The target is a thioesterase domain-containing protein from Desulfarculaceae, and the sequence used here may cover just one domain of it. The site is a set of strands and adjoining loops, where alanine, valine and leucine side chains lie alongside charged ones.

Target sequence: MSALSERLAYARRIVGEDPVATLLGIQVVAVDEGAATVSLLPQPHHLNSLGRVHGSTLYALADQAMAVAANTLENPALVVESHISFLGKAEPERRLLAAARLRNASRKLSLWEVEISDDQGRLVALASGRGYHSAGAPLAAKPD

The binder is a nanobody (VHH), numbered sequentially along its chain rather than by an antibody scheme.

Starting sequence: EVQLVESGGGLVQAGGSLRLSCVASGIISRAAILAWYRQPPGNERDWVATIVADLAHYADSVKGRFTVSRDNAKNTLYLQMNSLEPEDTATYYCWDRWDDIWGQGTLVTVSS

Predicted complex (target, then binder):
Amino acid sequence: MSALSERLAYARRIVGEDPVATLLGIQVVAVDEGAATVSLLPQPHHLNSLGRVHGSTLYALADQAMAVAANTLENPALVVESHISFLGKAEPERRLLAAARLRNASRKLSLWEVEISDDQGRLVALASGRGYHSAGAPLAAKPD
Amino acid sequence: EVQLVESGGGLVQAGGSLRLSCVASGIISRAAILAWYRQPPGNERDWVATIVADLAHYADSVKGRFTVSRDNAKNTLYLQMNSLEPEDTATYYCWDRWDDIWGQGTLVTVSS
Repeated sequence: MSALSERLAYARRIVGEDPVATLLGIQVVAVDEGAATVSLLPQPHHLNSLGRVHGSTLYALADQAMAVAANTLENPALVVESHISFLGKAEPERRLLAAARLRNASRKLSLWEVEISDDQGRLVALASGRGYHSAGAPLAAKPD
Repeated sequence: EVQLVESGGGLVQAGGSLRLSCVASGIISRAAILAWYRQPPGNERDWVATIVADLAHYADSVKGRFTVSRDNAKNTLYLQMNSLEPEDTATYYCWDRWDDIWGQGTLVTVSS
């Protein structure tokens, strides 16, 4: 993919609306080259046994943010490694924002940082991850 | 490094309106999370509003009265403040969350 606008559309629509994002209700808010922000308004099925937003939900949100962001770059990418630290409480009534940005890139590998905050700007989690890029190969068949 | 400069503050009577601007010295990503905070005299900074792209969130105390927006072509964040009340008196700051960059602030005084 060479044109930036085509890469941004791919990241937003194909990656951003994938089956896991659709199932969980994760929505892309913004994409830019090397960056993406996604959001989630927690629902009962996102919660743990204590009524807080589940750690796996926070991980899915961070993973989706970096997957979308990584696929704004020249070659399509898969997230192949990630880590998350849970730093603050995620209250179920607060919308969550996960913002991913590129920290470093080579031809095959990229490094991403993701920050999850709530709608009051409170830090909830930090994540990092690595993208593996496949030069010259499309990730999916083109739709009609 | 991006720098942020607020402007548009001043003295206004209760019920009045002001529009604050926050101009960035460089390009800010569409994915960046930007915010307005305010610090009333003698108090801590309070969150006012957050915006990423066209998704905005507001503190309960300002909902329906304040509107945040951004103009990416001008690298500018706006806060439209309507129906101002004396408790809105504060120094208003814009904030780029990712780089943890604050502006210097602009003072808004709302008189009775």

All structures and binding outcomes here are computed, with no affinity measurements behind them. Each design is made from and compared with the template, the best design so far, which is initially the starting nanobody.

The first design combines Leu55→Pro in CDR2 with Arg97→Tyr in CDR3. Leu55 rests on target Val29, while Arg97 forms a salt bridge with target Glu115, lies against Ser117 and Gly121, and hydrogen-bonds to the Gly121 backbone. The pair is predicted to weaken binding greatly, and no reliable bound arrangement emerges. Tyrosine cannot keep the salt bridge and proline restricts the backbone, so either could be responsible.

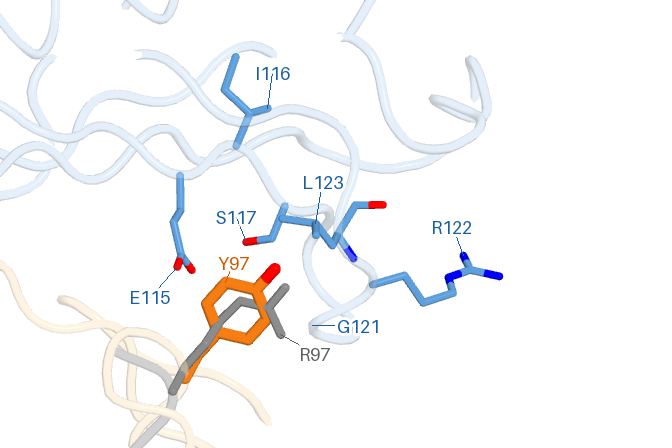
Arg97→Tyr near target Glu115, Ser117 and Gly121, with the old side chain gray, the new one orange and target residues blue. Throughout, dashed lines are the polar contacts of just the one model drawn; the text follows the consensus of the predictions, so the two can differ.

Ser29→Glu and Val52→Gln come next. In CDR1, Ser29 hydrogen-bonds to target Asp32; in CDR2, Val52 sits against target Val29, Thr37 and Leu97. The calculation strongly disfavors this design and cannot place it with confidence. Glutamate may repel Asp32, and glutamine may fit poorly in a largely nonpolar patch, but the effects are not separated.

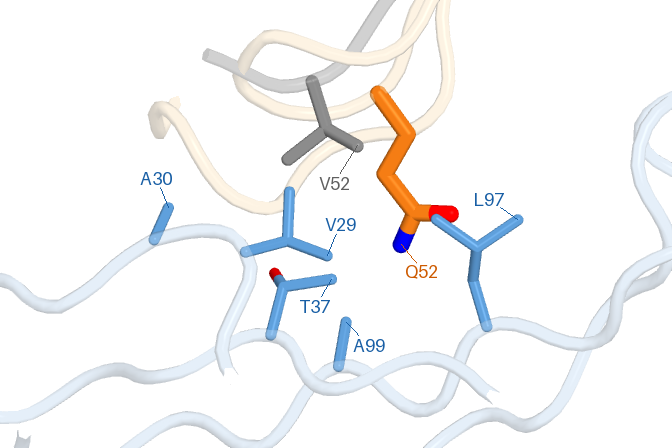
Val52→Gln beside target Val29, Thr37 and Leu97.

Trp98→Arg replaces a CDR3 residue that lies on target Ala99 and Arg101 and makes a backbone hydrogen bond to the latter. This design is predicted to bind worse. The new arginine still touches Arg101, but the Ala99 contact and the hydrogen bond are gone, and the neighboring positive charges probably repel each other.

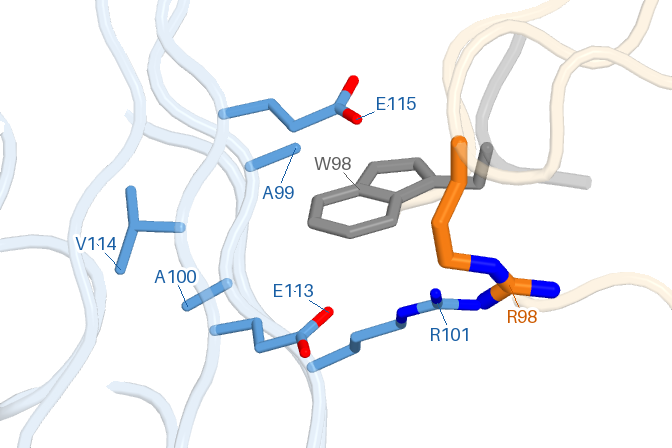
Trp98→Arg with target Ala99, Arg101 and Glu115.

In CDR1, Ala31→Gln alters a residue that nestles against target Ala35 and Ala36, with a backbone hydrogen bond to Thr37. The predicted effect is strongly negative, with no dependable model of the complex. There is probably too little room for glutamine where the loop approaches the strand so closely.

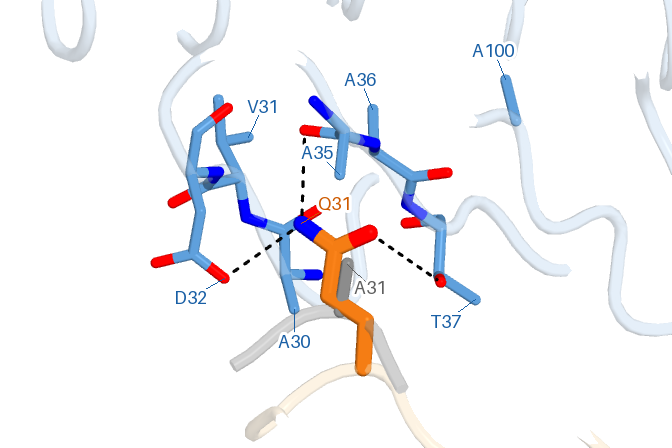
Ala31→Gln among target Ala35, Ala36 and Thr37.

The neighboring mutation Arg30→Tyr changes a residue that only grazes target Ala30, Val31 and Asp32. Binding is predicted to be much weaker. The tyrosine settles against target Ala30, and the contacts do not explain the loss.

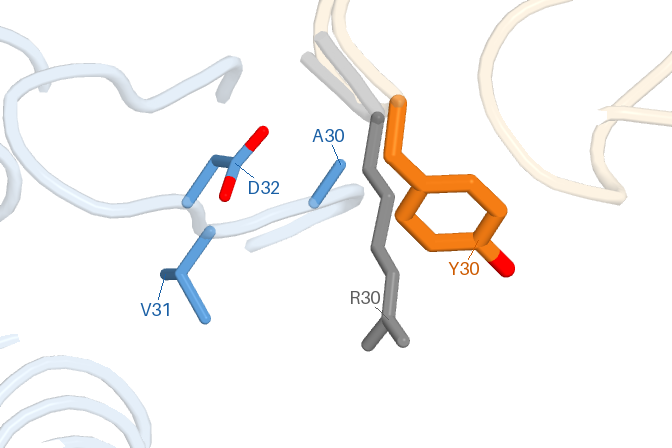
Arg30→Tyr next to target Ala30, Val31 and Asp32.

Another design pairs Arg30→Phe, at that same lightly engaged position, with Leu55→Gln, which replaces the leucine on target Val29. It is disfavored by the calculation. Phe30 contacts target Ala30 and makes a backbone hydrogen bond to Asp32, while Gln55 stays on Val29. An aromatic ring may be unsuitable at position 30, as tyrosine also suggests, though a polar glutamine against valine could contribute.

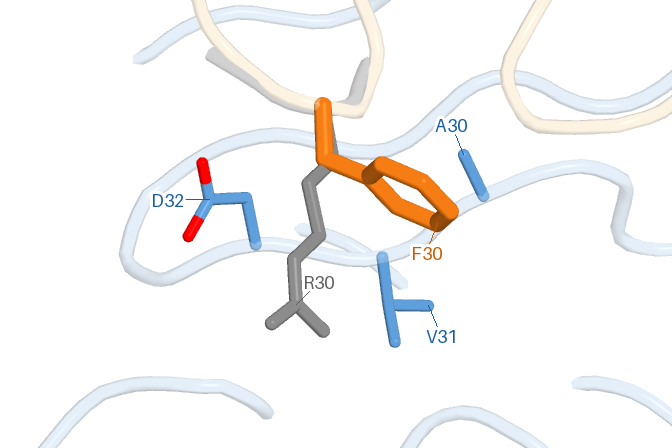
Arg30→Phe alongside target Ala30, Val31 and Asp32.

Val52→Ile adds one methylene group to the side chain that meets target Val29, Thr37 and Leu97. The design is predicted to bind far worse, and its position on the target is uncertain. Since isoleucine is also nonpolar, the likely problem is size or shape, which could apply to the earlier glutamine too.

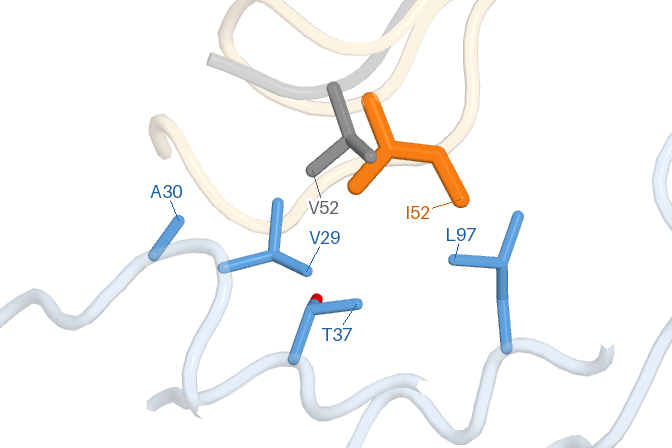
Val52→Ile with target Val29, Thr37 and Leu97.

Trp98→Glu puts an acid in place of the ring lying on target Ala99 and Arg101. This mutation is predicted to weaken binding sharply, leaving no trustworthy complex to inspect. A charge opposite to Arg101 is apparently not enough; together with the arginine result, this suggests that position 98 needs nonpolar surface.

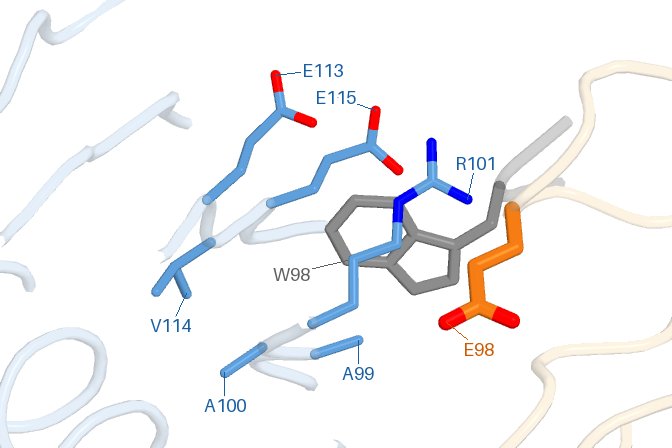
Trp98→Glu, overlaid on the template's pose, near target Ala99, Arg101 and Glu115.

Ala53→Gly removes the methyl group from a CDR2 residue that touches target Val29. The calculation favors it, and this design becomes the template. Gly53 only brushes target Val29 and Ala30, so added contact does not explain the gain. Glycine may instead let the loop settle more comfortably.

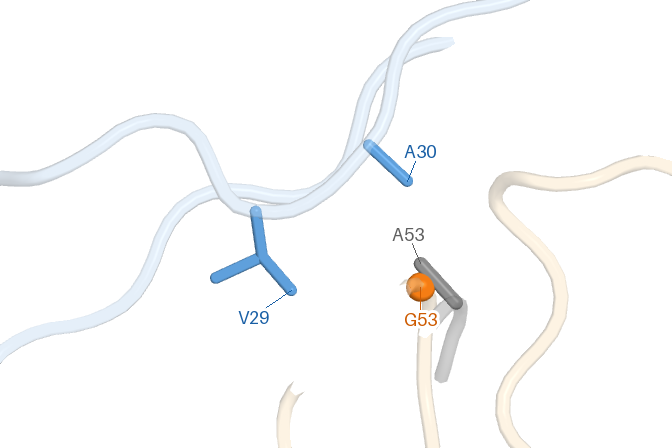
Ala53→Gly beside target Val29 and Ala30.

With Gly53 in place, Arg30→Leu and Trp98→Met are made together. In this template, Arg30 has a backbone hydrogen bond to target Asp32, and Trp98 contacts target Ala35, Ala99 and Arg101, with its backbone bond to Arg101. The pair is predicted to strengthen binding, and both mutations join the template.

Both backbone bonds persist. Leu30 now also leans on Asp32, while Met98 keeps Ala35 and Arg101 but leaves Ala99. Elsewhere, binder Ile33 gains contact with target Thr37, binder Arg97 adds packing against Glu115, and binder Thr50 loses a hydrogen bond to the target's Asp119 backbone. Flexible nonpolar side chains may seat the loops better, although neither mutation can be credited alone.

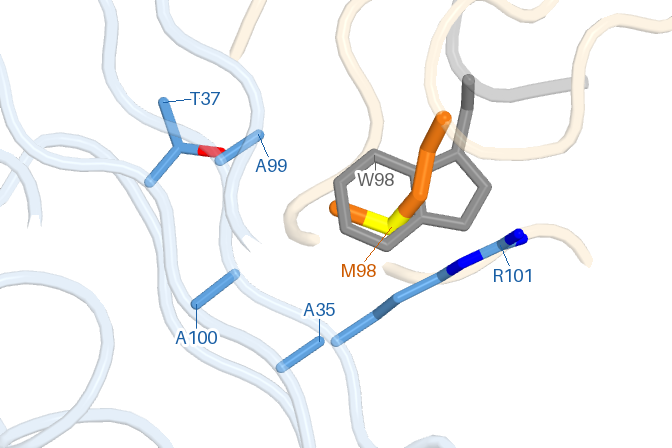
Trp98→Met among target Ala35, Ala99 and Arg101.

Ser29→Leu changes a serine that now only skims target Asp32 and Ala35. The predicted effect is large and negative. Leu29 presses on Asp32 and binder Ala31 gains a backbone hydrogen bond to it, but binder Leu30 loses its packing there and Ile33 parts from target Thr37. The bulkier residue may displace CDR1 from a better arrangement.

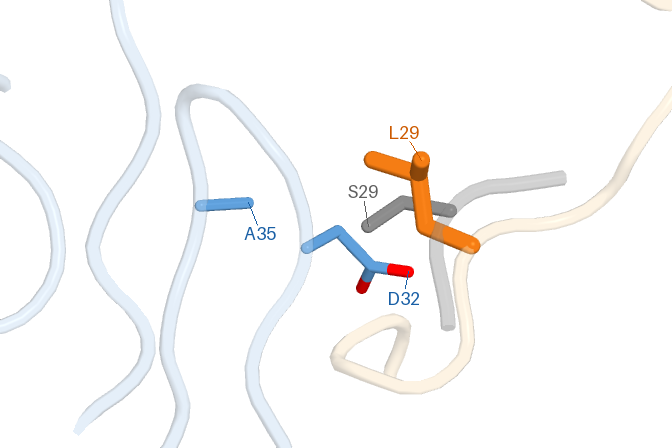
Ser29→Leu near target Asp32 and Ala35.

The next design carries Gly53→Met and Arg97→Leu. Gly53 hardly reaches target Val29 and Ala30, whereas Arg97 holds the salt bridge to target Glu115 and the hydrogen bond to the Gly121 backbone. It is predicted to bind much worse, with no convincing placement. Leucine can make neither polar interaction, and methionine may crowd a position where even alanine is less favored than glycine.

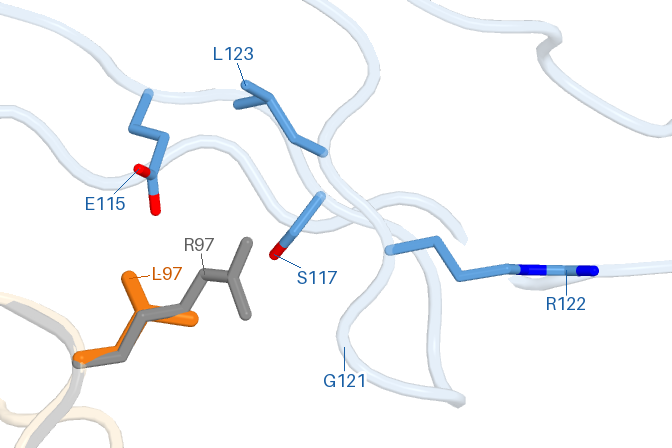
Arg97→Leu, overlaid on the template's pose, with target Glu115, Ser117 and Gly121.

Ile33→Asn and Leu55→Trp alter two aliphatic residues: Ile33 covers target Thr37, Leu97 and Ala99, and Leu55 touches target Val29 and Arg95. The combination is heavily disfavored by the calculation. Asn33 makes only glancing contact with target Leu97 and Ser117. Trp55 keeps the leucine's partners and reaches Leu97, which binder Val52 no longer contacts. Lost nonpolar packing at position 33, intrusion by the tryptophan, or both could account for this.

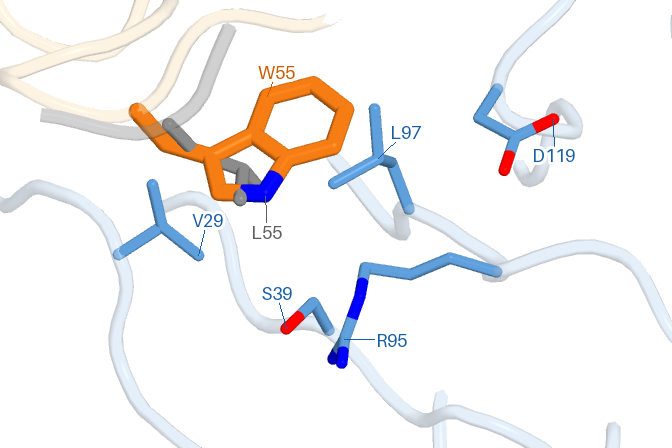
Leu55→Trp beside target Val29, Arg95 and Leu97.

Arg97→Asp reverses the charge of the residue that engages target Glu115 and Gly121. The mutation is predicted to weaken binding severely, and no bound geometry can be assigned with confidence. Aspartate would probably repel Glu115, and its side chain cannot donate the hydrogen bond. Losing these interactions also fits the designs containing Tyr97 and Leu97.

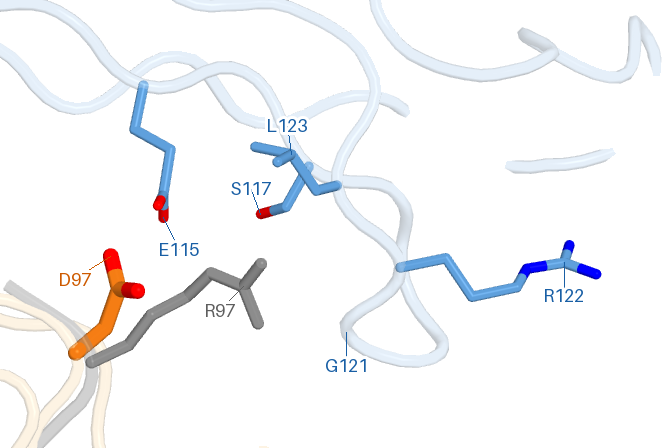
Arg97→Asp, overlaid on the template's pose, near target Glu115 and Gly121.

Ala31→Leu is combined with Asp99→Trp. Ala31 is surrounded by target Ala30, Val31, Ala35 and Ala36 and retains its backbone bond to Thr37; Asp99, in CDR3, forms a salt bridge with target Arg101. Predicted binding is far worse, and the model yields no credible complex. Leucine may overfill the space, as glutamine seems to, while tryptophan gives up the charge pair; their shares are unknown.

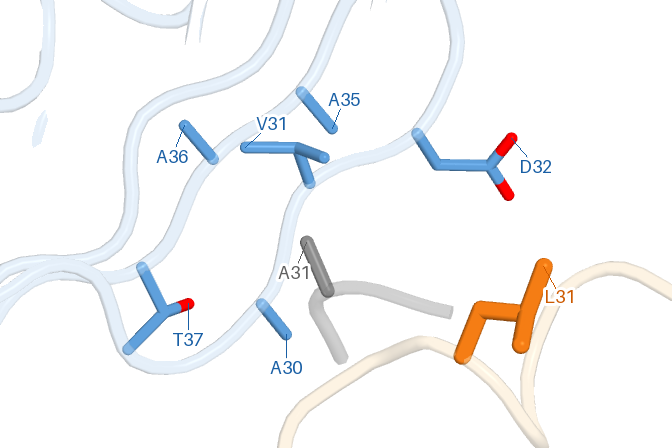
Ala31→Leu, overlaid on the template's pose, among target Ala30, Val31, Ala35, Ala36 and Thr37.

The best design overall carries Arg30→Leu, Ala53→Gly and Trp98→Met. It is predicted to bind far better than the starting nanobody, and its interface is modelled with confidence.

Final sequence: EVQLVESGGGLVQAGGSLRLSCVASGIISLAAILAWYRQPPGNERDWVATIVGDLAHYADSVKGRFTVSRDNAKNTLYLQMNSLEPEDTATYYCWDRMDDIWGQGTLVTVSS

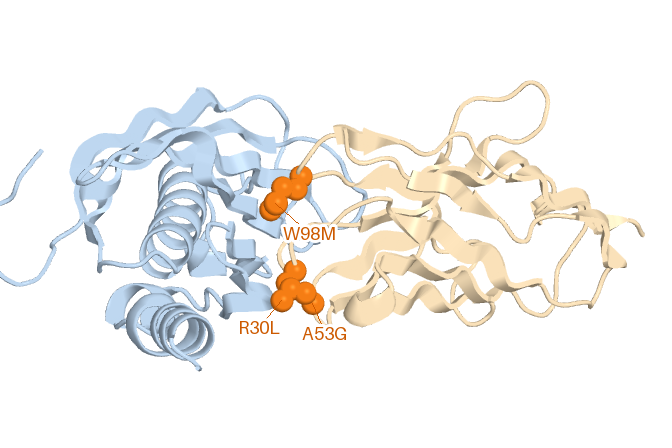
The whole final complex, with the target pale blue, the binder pale orange and side chains that differ from the start as orange spheres.

Against this target, the predictions favor closely fitted nonpolar side chains: a tiny Ala31 beside target Ala35 and Ala36, and Ile33, Val52 and Leu55 across the patch formed by target Val29, Thr37, Leu97 and Ala99. They also favor complementary charges, most clearly Arg97 facing target Glu115 and the Gly121 backbone, with weaker evidence for Asp99 facing target Arg101. Binder Trp47 and His57 contact the target loop around Asp119 but are untested. Glycine is preferred at position 53, and Leu30 and Met98 are favored as a pair that keeps the backbone bonds to target Asp32 and Arg101.

The predictions argue against enlarging binder positions 29, 31 or 52, placing an aromatic ring at 30, putting either charge at 98, or replacing Arg97. A polar residue at 33 and substitutions at 55 also look unfavorable, though these appear only in paired mutations.